# Editing an Antibody Against RlbA

RlbA is a probable ribosome maturation protein from Bacillus subtilis. Our antibody Fv faces a site that combines a helix bearing aromatic side chains with strands and loops rich in acidic residues. Every structure and binding outcome here comes from computation rather than experiment.

Target sequence: MANPISIDTEMITLGQFLKLADVIQSGGMAKWFLSEHEVLVNDEPDNRRGRKLYVGDVVEIEGFGSFQVVN

Starting Fv: VH: QVQLVQSGAEVKKPGSSVKVSCKASGYTNPFGTFSWVRQAPGQGLEYLGIIAPFFELKNYNEKFKGRVTITADKSTSTAYMELSSLRSEDTAVYYCARNEGKTRVNKKDTQVWGQGTMVTVSS VL: DVVMTQSPLSLPVTLGQPASISCRSSQSLKDSRGSMSLYWFQQRPGQSPRRLIYKLSNRDSGVPDRFSGSGSGTDFTLKISRVEAEDVGVYYCMQTLRSNMTFGQGTKLEIK

Predicted structure:
């Protein structure tokens, strides 16, 4: 079951999402984290820090499970 | 270099719990991960779960969800795996492994394994 | 869960000859960079496992160049160009792309 992560905007980037979901401690860590861990967005590999995420999108992080953007 | 030393062998009765420790020493990257893998006698490898202590992330193999708890003490570079409600099928060697990841100082991802901890569950 | 299927499960090889171990995944293991989240491990008798190959074809530090990994999508191969006595053991493939990382059943390599 995906861990729900609420956003209060229309969109956030994958980098912002990682900080919001407490995957990383600061936005500056997003580049390092994404260089070390594979990410799937809606079942497709996508490690771009700037990948746009909307409500309903599912982010799966290599080894650490799934997170879903919710409102 | 990095070494992982696990706690000693344990003999347990069905229904009890076991907690295995895995201490990393030498050079360690605080961003690295600990993984736990087990191997029943004569069987293959089975993944139990992973923890990234710095990021406060963990995940468990769904098969063991509800019985396995993985924790870490960042100050001592030690990971723990606790398996509850033990059954005879849980008799296995339990391994920890650590991935260091790349840093400014160490530009190579390295993986090291502990020596294994035999857990025997019998009446 | 992604199912990892190895063949053969038992591989007797003459010393000095090549060996080849196949691994198939039930889903594509292609990562965001076009490589594969596919790993190979060796476990010598009585020892802990050791990672040999990471991300399809990259040898870990200290792994002899007689070991090589290749493949794409769902079909992967570990090759040993000339088997040495120290290569006896069990070899496992593993995927990490999907949650609930999974191993193949293992291939036992023996010198005949």
């Amino acid at each position: 079951m995906a861990n729900p992560i609420s956003i209060d905007t229309e969109m956030i980037t994958l980098g912002q999402f990682l900080k919001l979901a407490d995957v990383i401690q600061s936005g500056g860590m997003a580049k390092w984290f994404l260089s070390e861990h594979e990410v799937l967005v809606n079942d497709e590999p996508d490690n771009r820090r700037g990948r746009k995420l909307y409500v309903g999108d599912v982010v799966e992080i290599e080894g650490f499970g799934s997170f879903q953007v919710v409102n | 270099q990095v070494q992982l030393v696990q706690s000693g062998a344990e003999v347990k009765k069905p229904g009890s719990s076991v907690k295995v420790s895995c201490k990393a020493s030498g050079y360690t990257n605080p961003f690295g991960t600990f993984s736990w893998v087990r191997q029943a006698p004569g069987q293959g490898l089975e993944y139990l779960g992973i923890i990234a202590p710095f990021f406060e992330l963990k995940n468990y193999n769904e098969k063991f969800k509800g019985r396995v708890t993985i924790t870490a003490d960042k100050s001592t570079s030690t990971a723990y795996m606790e398996l509850s409600s033990l059954r005879s099928e849980d008799t296995a060697v339990y391994y920890c492994a650590r991935n260091e990841g790349k840093t400014r100082v160490n530009k190579k991802d390295t993986q090291v394994w502990g020596q294994g901890t035999m857990v025997t569950v019998s009446s | 869960d992604v199912v990892m299927t190895q063949s053969p499960l038992s591989l007797p090889v003459t010393l000095g000859q090549p060996a080849s171990i196949s691994c198939r995944s039930s889903q594509s293991l292609k990562d965001s960079r076009g490589s594969m989240s596919l790993y190979w491990f060796q476990q010598r008798p009585g020892q802990s496992p050791r990672r040999l190959i990471y991300k399809l074809s990259n040898r870990d530090s200290g792994v002899p160049d007689r070991f090589s990994g290749s493949g794409s999508g769902t079909d992967f191969t570990l090759k040993i160009s000339r088997v040495e006595a120290e290569d006896v053991g069990v070899y496992y493939c593993m995927q990490t792309l999907r949650s609930n990382m999974t191993f193949g059943q293992g291939t036992k390599l023996e010198i005949k």

Numbering runs sequentially along each chain. Antibody residues are marked VH or VL, and unmarked residues belong to RlbA. Each mutant is built on the template, the best design so far.

## 1. VH I51Y and VL R33Y

Problem: Is this pair likely to harm binding?

Solution: Yes, likely harmful. VH Ile51 only grazes Phe64, but VL Arg33 forms a salt bridge with Glu38, which neutral tyrosine cannot replace. That may matter, though the mutant has no reliable pose to inspect.

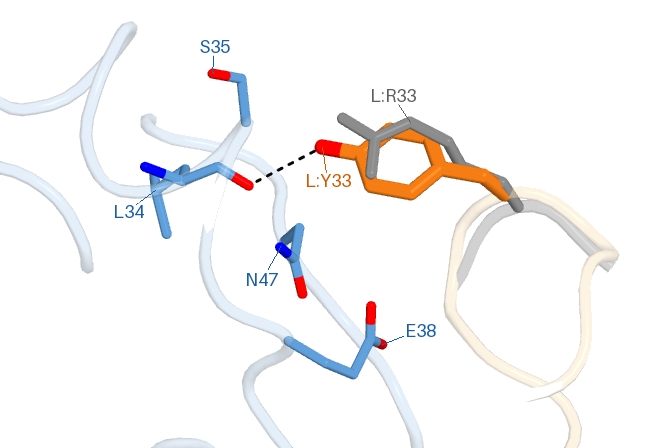
VL R33Y near Glu38 and Asn47, with the old side chain gray, the new one orange and target residues blue. The close-ups each come from a single predicted structure, whose polar contacts are dashed; only those that persist from model to model count as bonds in the text.

## 2. VH N29F and VL S99G

Problem: Could these edits cost the antibody some grip?

Solution: No, the predicted grip tightens slightly. VH Phe29 rests against Trp32, which asparagine hardly reaches, plausibly burying more nonpolar surface. VL Gly99 gives up serine's side-chain hydrogen bond to Glu60 but keeps the backbone one. This becomes the template.

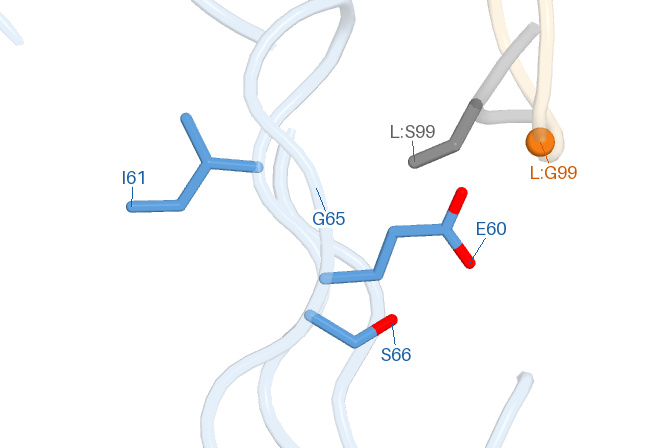
VL S99G beside Glu60 and Gly65.

## 3. VH G101Y and VL T96H

Problem: Is binding better after these edits, or not?

Solution: Not. It's predicted to be far worse, with no dependable pose. VH Gly101 lies near Glu36, and VL Thr96 hydrogen-bonds to Glu62. Either new ring might crowd the interface.

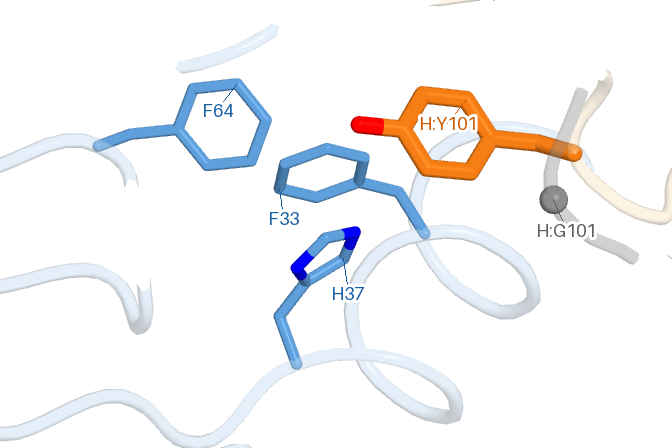
VH G101Y with Phe33, His37 and Phe64, the old binder overlaid on the new pose.

## 4. VH F29N and VL D31E

Problem: Are these edits likely to hurt binding?

Solution: Yes, they likely hurt. VH Asn29 surrenders the packing on Trp32. VL Asp31 already sits near Glu38, and the longer glutamate also approaches Glu62, possibly adding repulsion.

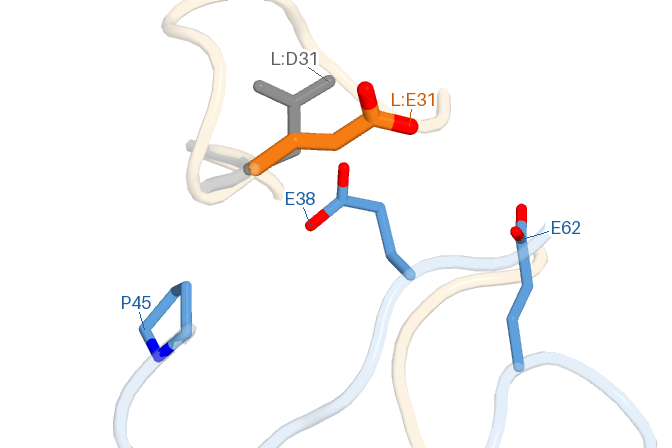
VL D31E near Glu38 and Glu62.

## 5. VH N59I and VL S32K

Problem: Could this pair loosen the grip?

Solution: Yes, the modelled grip loosens greatly, and no convincing pose emerges. In the template, VH Asn59 hydrogen-bonds to the Gly63 backbone, and VL Ser32 to Glu38. Isoleucine's side chain cannot hydrogen-bond, and lysine may be too long for serine's niche.

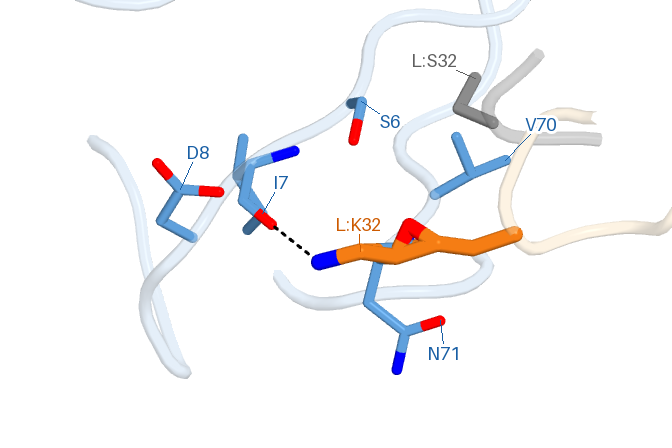
VL S32K with Ile7, Asp8 and Val70, the old binder overlaid on the new pose.

## 6. VL K30M/D31K

Problem: Does binding improve, or not?

Solution: Not better; predicted binding is about unchanged, so the template stays. VL Lys31 trades an unfavorable neighbor, Glu38, for salt bridges with Asp43 and Glu60, while VL Met30 makes no lasting contact. The pose shifts, however, and VL Ser32 loses its backbone bond to Glu38, perhaps offsetting the gain.

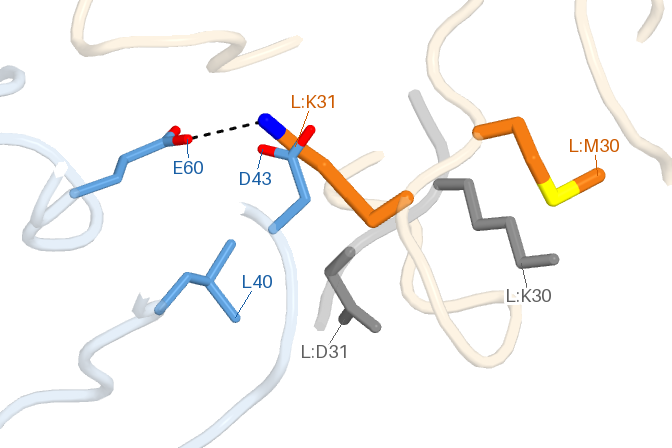
VL K30M/D31K with Leu40, Asp43 and Glu60, the old binder overlaid on the new pose.

## 7. VH T33D/F54A/N99R/G101L

Problem: Is this set likely to harm binding?

Solution: No, likely beneficial. VH Leu101 brings a nonpolar side chain against Trp32, and VH Thr103 joins it, which may outweigh the Met29 packing lost with VH Phe54. VH Asp33 only brushes Phe64, and VH Arg99 has no steady partner. All four edits enter the template.

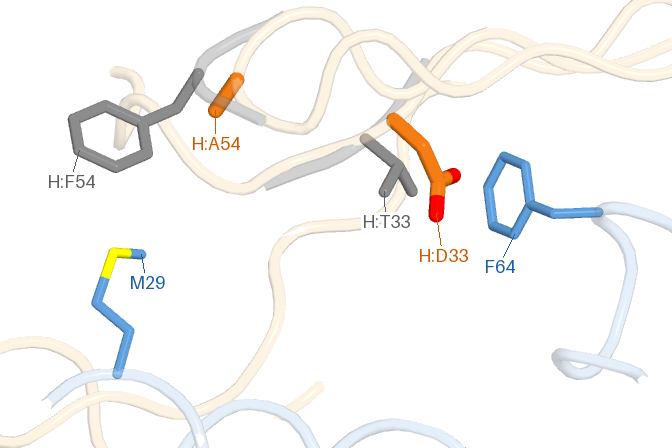
VH T33D/F54A with Met29 and Phe64.

## 8. VH F29N and VL G99S

Problem: Could these reversions cost some grip?

Solution: Yes, the predicted grip loosens. VH position 29 has no stable contact before or after. VL Ser99 regains its side-chain bond to Glu60, but VH Asn59 loses its bond to Gly63, so a local gain may carry costs elsewhere.

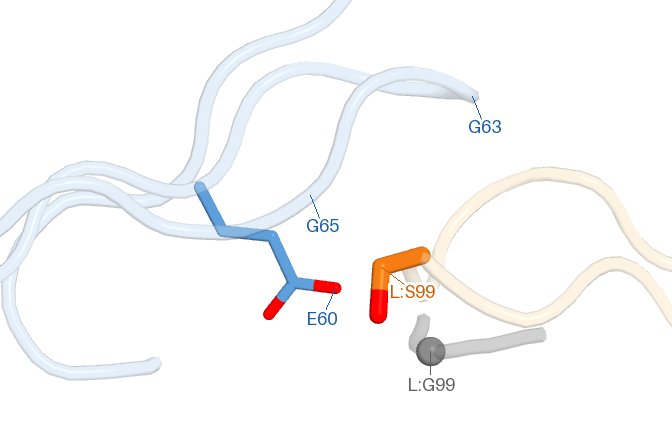
VL G99S beside Glu60, Gly63 and Gly65.

## 9. VH L57Y/N59I

Problem: Is binding better with this pair, or not?

Solution: Not. It's computed to be far worse, without a trustworthy pose. VH Leu57 nestles among Val23, Phe33 and Phe64, where tyrosine may be too large. The VH Asn59 side-chain bond is also sacrificed again.

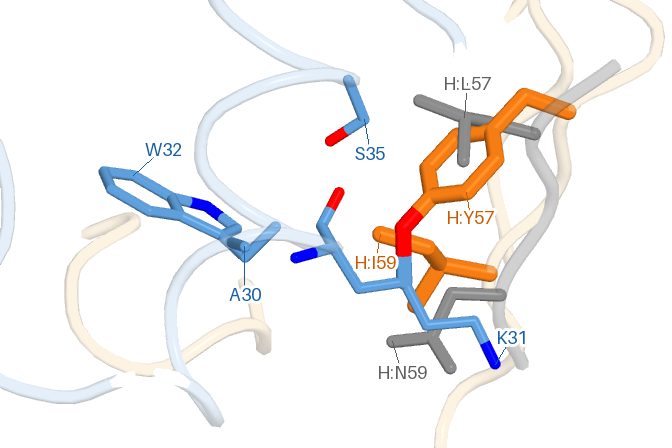
VH L57Y/N59I with Lys31, Trp32 and Ser35, the old binder overlaid on the new pose.

## 10. VH N59L/L101K/T103L and VL D31W

Problem: Are these edits likely to damage binding?

Solution: No, likely neutral, and the template stays. VH Leu59 keeps Phe64 but loses the Gly63 bond, while VH Leu103 still meets Trp32. In a shifted pose, VH Lys101 leaves Trp32 to bond with Ser35 and Glu36, and VL Trp31 lies against Leu40, Asp43 and Glu60. Gains and losses seem to cancel.

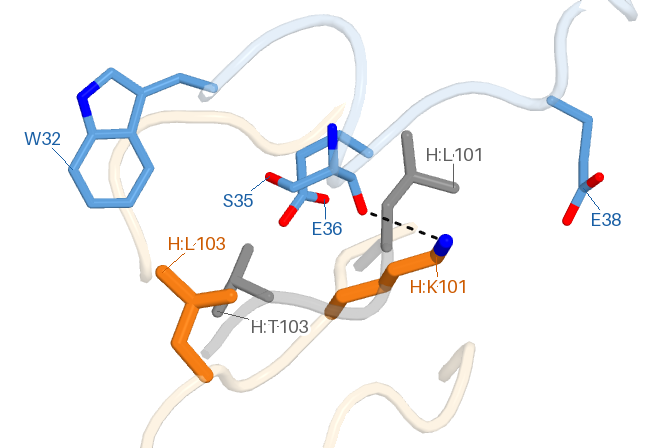
VH L101K/T103L with Trp32, Ser35 and Glu36, the old binder overlaid on the new pose.

## 11. VL R33E/K55H/T96Y/R98K

Problem: Could this set weaken the antibody's hold?

Solution: Yes, the predicted hold weakens sharply, and the pose becomes uncertain. In the template, VL Arg33 bonds to the Leu34 and Ser35 backbone, VL Lys55 and VL Thr96 engage Glu62, and VL Arg98 bonds to Asp43. Removing positive charge opposite this acidic surface is a plausible cause.

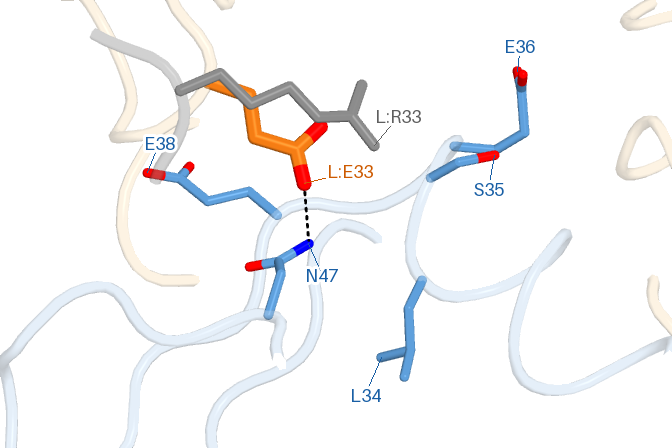
VL R33E near Leu34, Ser35 and Glu38.

## 12. VL S37N/M101S

Problem: Is binding stronger afterward, or not?

Solution: Not. It's predicted to be weaker. VL Asn37 fails to keep serine's hydrogen bond to Glu62, perhaps because its geometry differs, and VL Ser101 loses methionine's faint touch on Gly63.

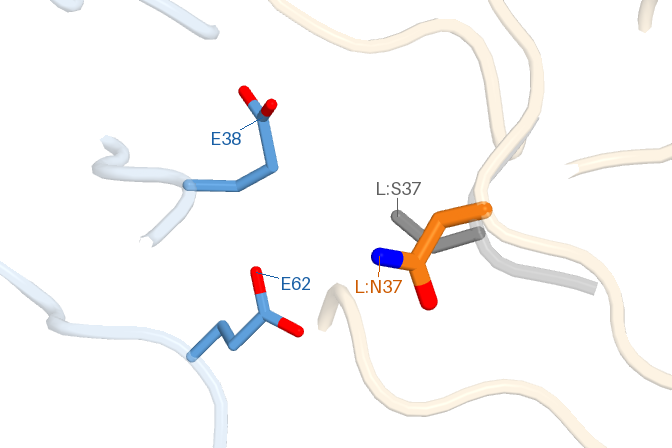
VL S37N with Glu38 and Glu62.

## 13. VH F31D/E56D

Problem: Are two aspartates likely to harm binding?

Solution: No, likely very beneficial. VH Asp31 retains Trp32 but drops Met29, and VH Asp56 merely skims Gln25, which hardly explains the gain. The benefit may be indirect: VH Asp33 now bonds to His37, VH Arg99 bonds to the Glu36 backbone, and VH Ala54 meets Trp32. This becomes the template.

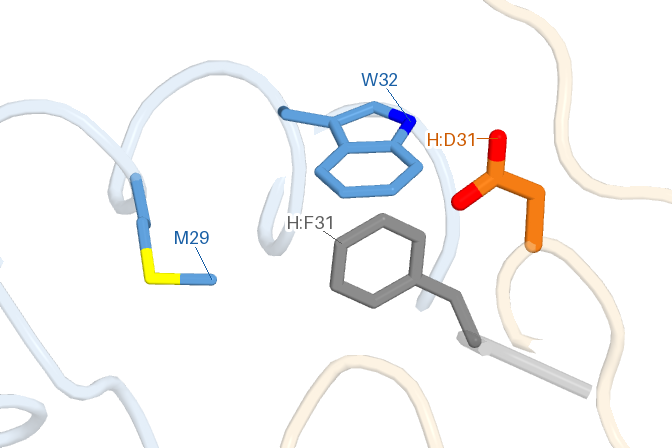
VH F31D beside Met29 and Trp32.

## 14. VL K30W/S32N

Problem: Could these edits cost some grip?

Solution: Yes, the modelled grip loosens greatly. VL Trp30 gains packing on Leu40 and Asp43 through Pro45, where lysine barely reaches. But VL Asn32 keeps only Pro45, losing serine's hydrogen bonds to Glu38, and the added surface apparently cannot compensate.

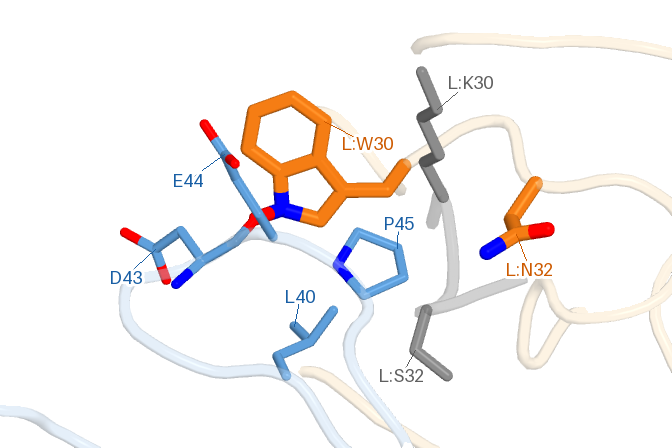
VL K30W/S32N with Leu40, Asp43 and Pro45, the old binder overlaid on the new pose.

## 15. VH D33Y/I50V/F55Q/N59V

Problem: Is binding better after this set, or not?

Solution: Not. The prediction is far worse, with no reliable pose. In the template, VH Phe55 sits among Ile24, Met29, Trp32, Phe33 and His37, a largely nonpolar patch that glutamine probably suits poorly. The other edits replace partners of His37, Gly63 and Phe64, so blame may be shared.

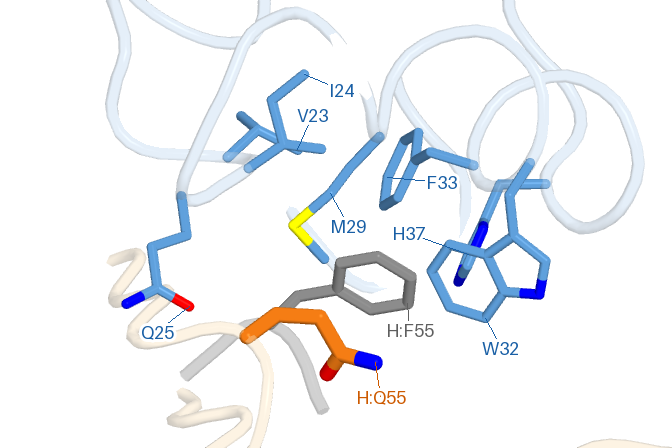
VH F55Q among Ile24, Met29, Trp32, Phe33 and His37.

## 16. VH K58L and VL S32N

Problem: Is this pair likely to hurt binding?

Solution: Yes, likely very harmful. VH position 58 only grazes Phe64 either way. VL Asn32 bonds to the Pro45 backbone and again abandons Glu38, strengthening the suspicion that serine's small size matters.

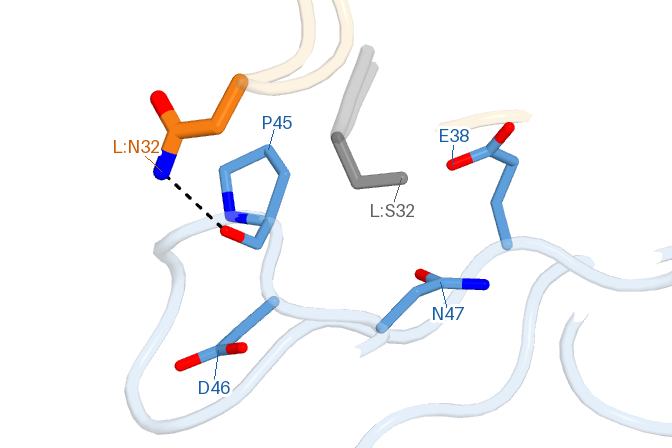
VL S32N with Glu38, Pro45, Asp46 and Asn47.

## 17. VH A54F/D56E

Problem: Could restoring these residues loosen the grip?

Solution: Yes, the predicted grip loosens. VH Phe54 adds Met29 packing, and VH Glu56 remains marginal. Meanwhile VH Asp31 loses Trp32 and VH Lys102 loses its Glu36 salt bridge, suggesting that extra bulk displaces neighboring loops.

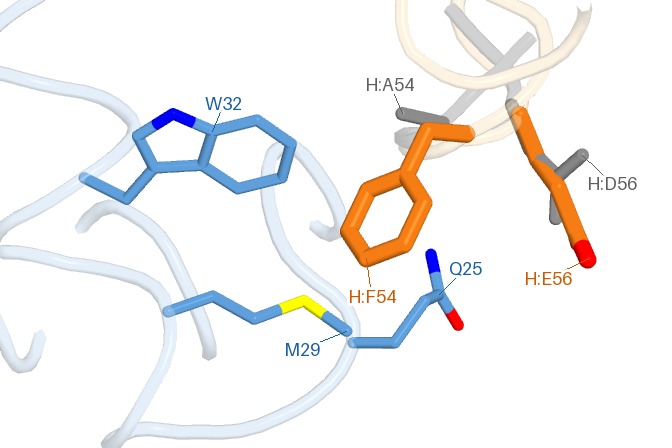
VH A54F/D56E near Gln25, Met29 and Trp32.

## 18. VH F29N/D31F/T103S and VL G99S

Problem: Does this combination improve binding, or not?

Solution: Not. It's expected to be far worse. VH Asn29 stays out of contact, VH Phe31 keeps Trp32, and VL Ser99 adds a Glu60 bond. However, VH Ser103, VH Ala54 and VH Phe55 no longer press against Trp32, which may explain the drop.

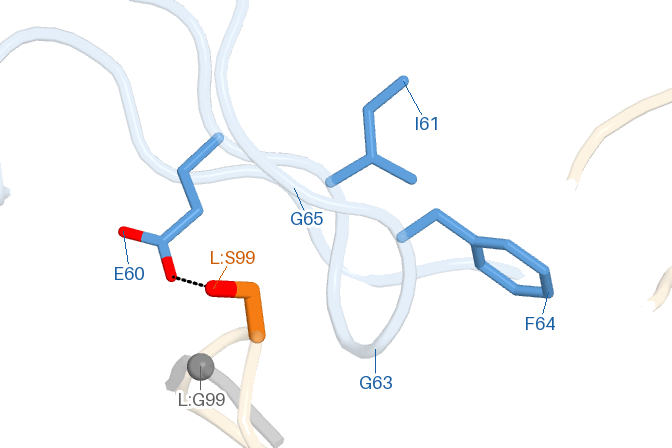
VL G99S with Glu60, Phe64 and Gly65.

## 19. VH R99N and VL G99S

Problem: Are these reversions likely to harm binding?

Solution: Yes, likely very harmful, leaving no credible pose. VH Arg99 holds Glu36 through a salt bridge and a bond to its backbone, and short, neutral asparagine probably cannot substitute. Replacing VL Gly99, which bonds to Glu60, may contribute too.

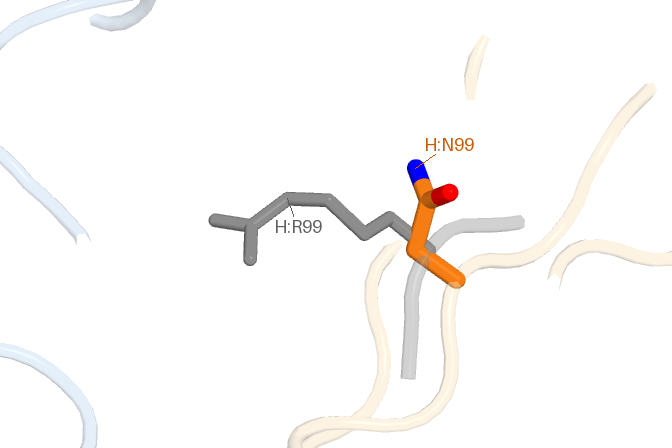
VH R99N, the old binder overlaid on the new pose, with no target residue close enough to draw.

## What RlbA wants from a binder

The best design is mutant 13, predicted to bind far better than the start, with a confidently modelled interface. It carries VH N29F/F31D/T33D/F54A/E56D/N99R/G101L and VL S99G.

Final Fv: VH: QVQLVQSGAEVKKPGSSVKVSCKASGYTFPDGDFSWVRQAPGQGLEYLGIIAPAFDLKNYNEKFKGRVTITADKSTSTAYMELSSLRSEDTAVYYCARRELKTRVNKKDTQVWGQGTMVTVSS VL: DVVMTQSPLSLPVTLGQPASISCRSSQSLKDSRGSMSLYWFQQRPGQSPRRLIYKLSNRDSGVPDRFSGSGSGTDFTLKISRVEAEDVGVYYCMQTLRGNMTFGQGTKLEIK

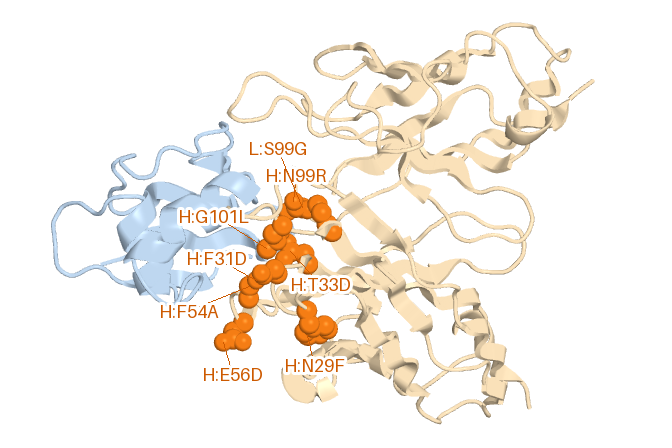
The final complex, with RlbA pale blue, the antibody pale orange and changed side chains as orange spheres.

Every mutant combines edits, so preferences at single positions are inferences. Around Trp32, Phe33 and Phe64, the predictions favor fitted nonpolar packing: aromatic VH Phe55, aliphatic VH Ile50, VH Leu57 and VH Leu101, and small VH Ala54. VH Asp31 and VH Thr103 complete the contact with Trp32.

For the acidic residues, they favor positive partners: VH Arg99 and VH Lys102 at Glu36, VL Lys55 at Glu38, and VL Arg98 at Asp43. Compact residues supply hydrogen bonds: VH Asp33 to His37, VH Asn59 to Gly63, VL Ser32 to Glu38, and the VL Gly99 backbone to Glu60.

The predictions argue against enlarging VL Ser32, restoring serine at VL position 99, making VH Phe55 polar or stripping positive charge from the interface. They also counsel caution with added bulk, since new contacts here often come with losses elsewhere.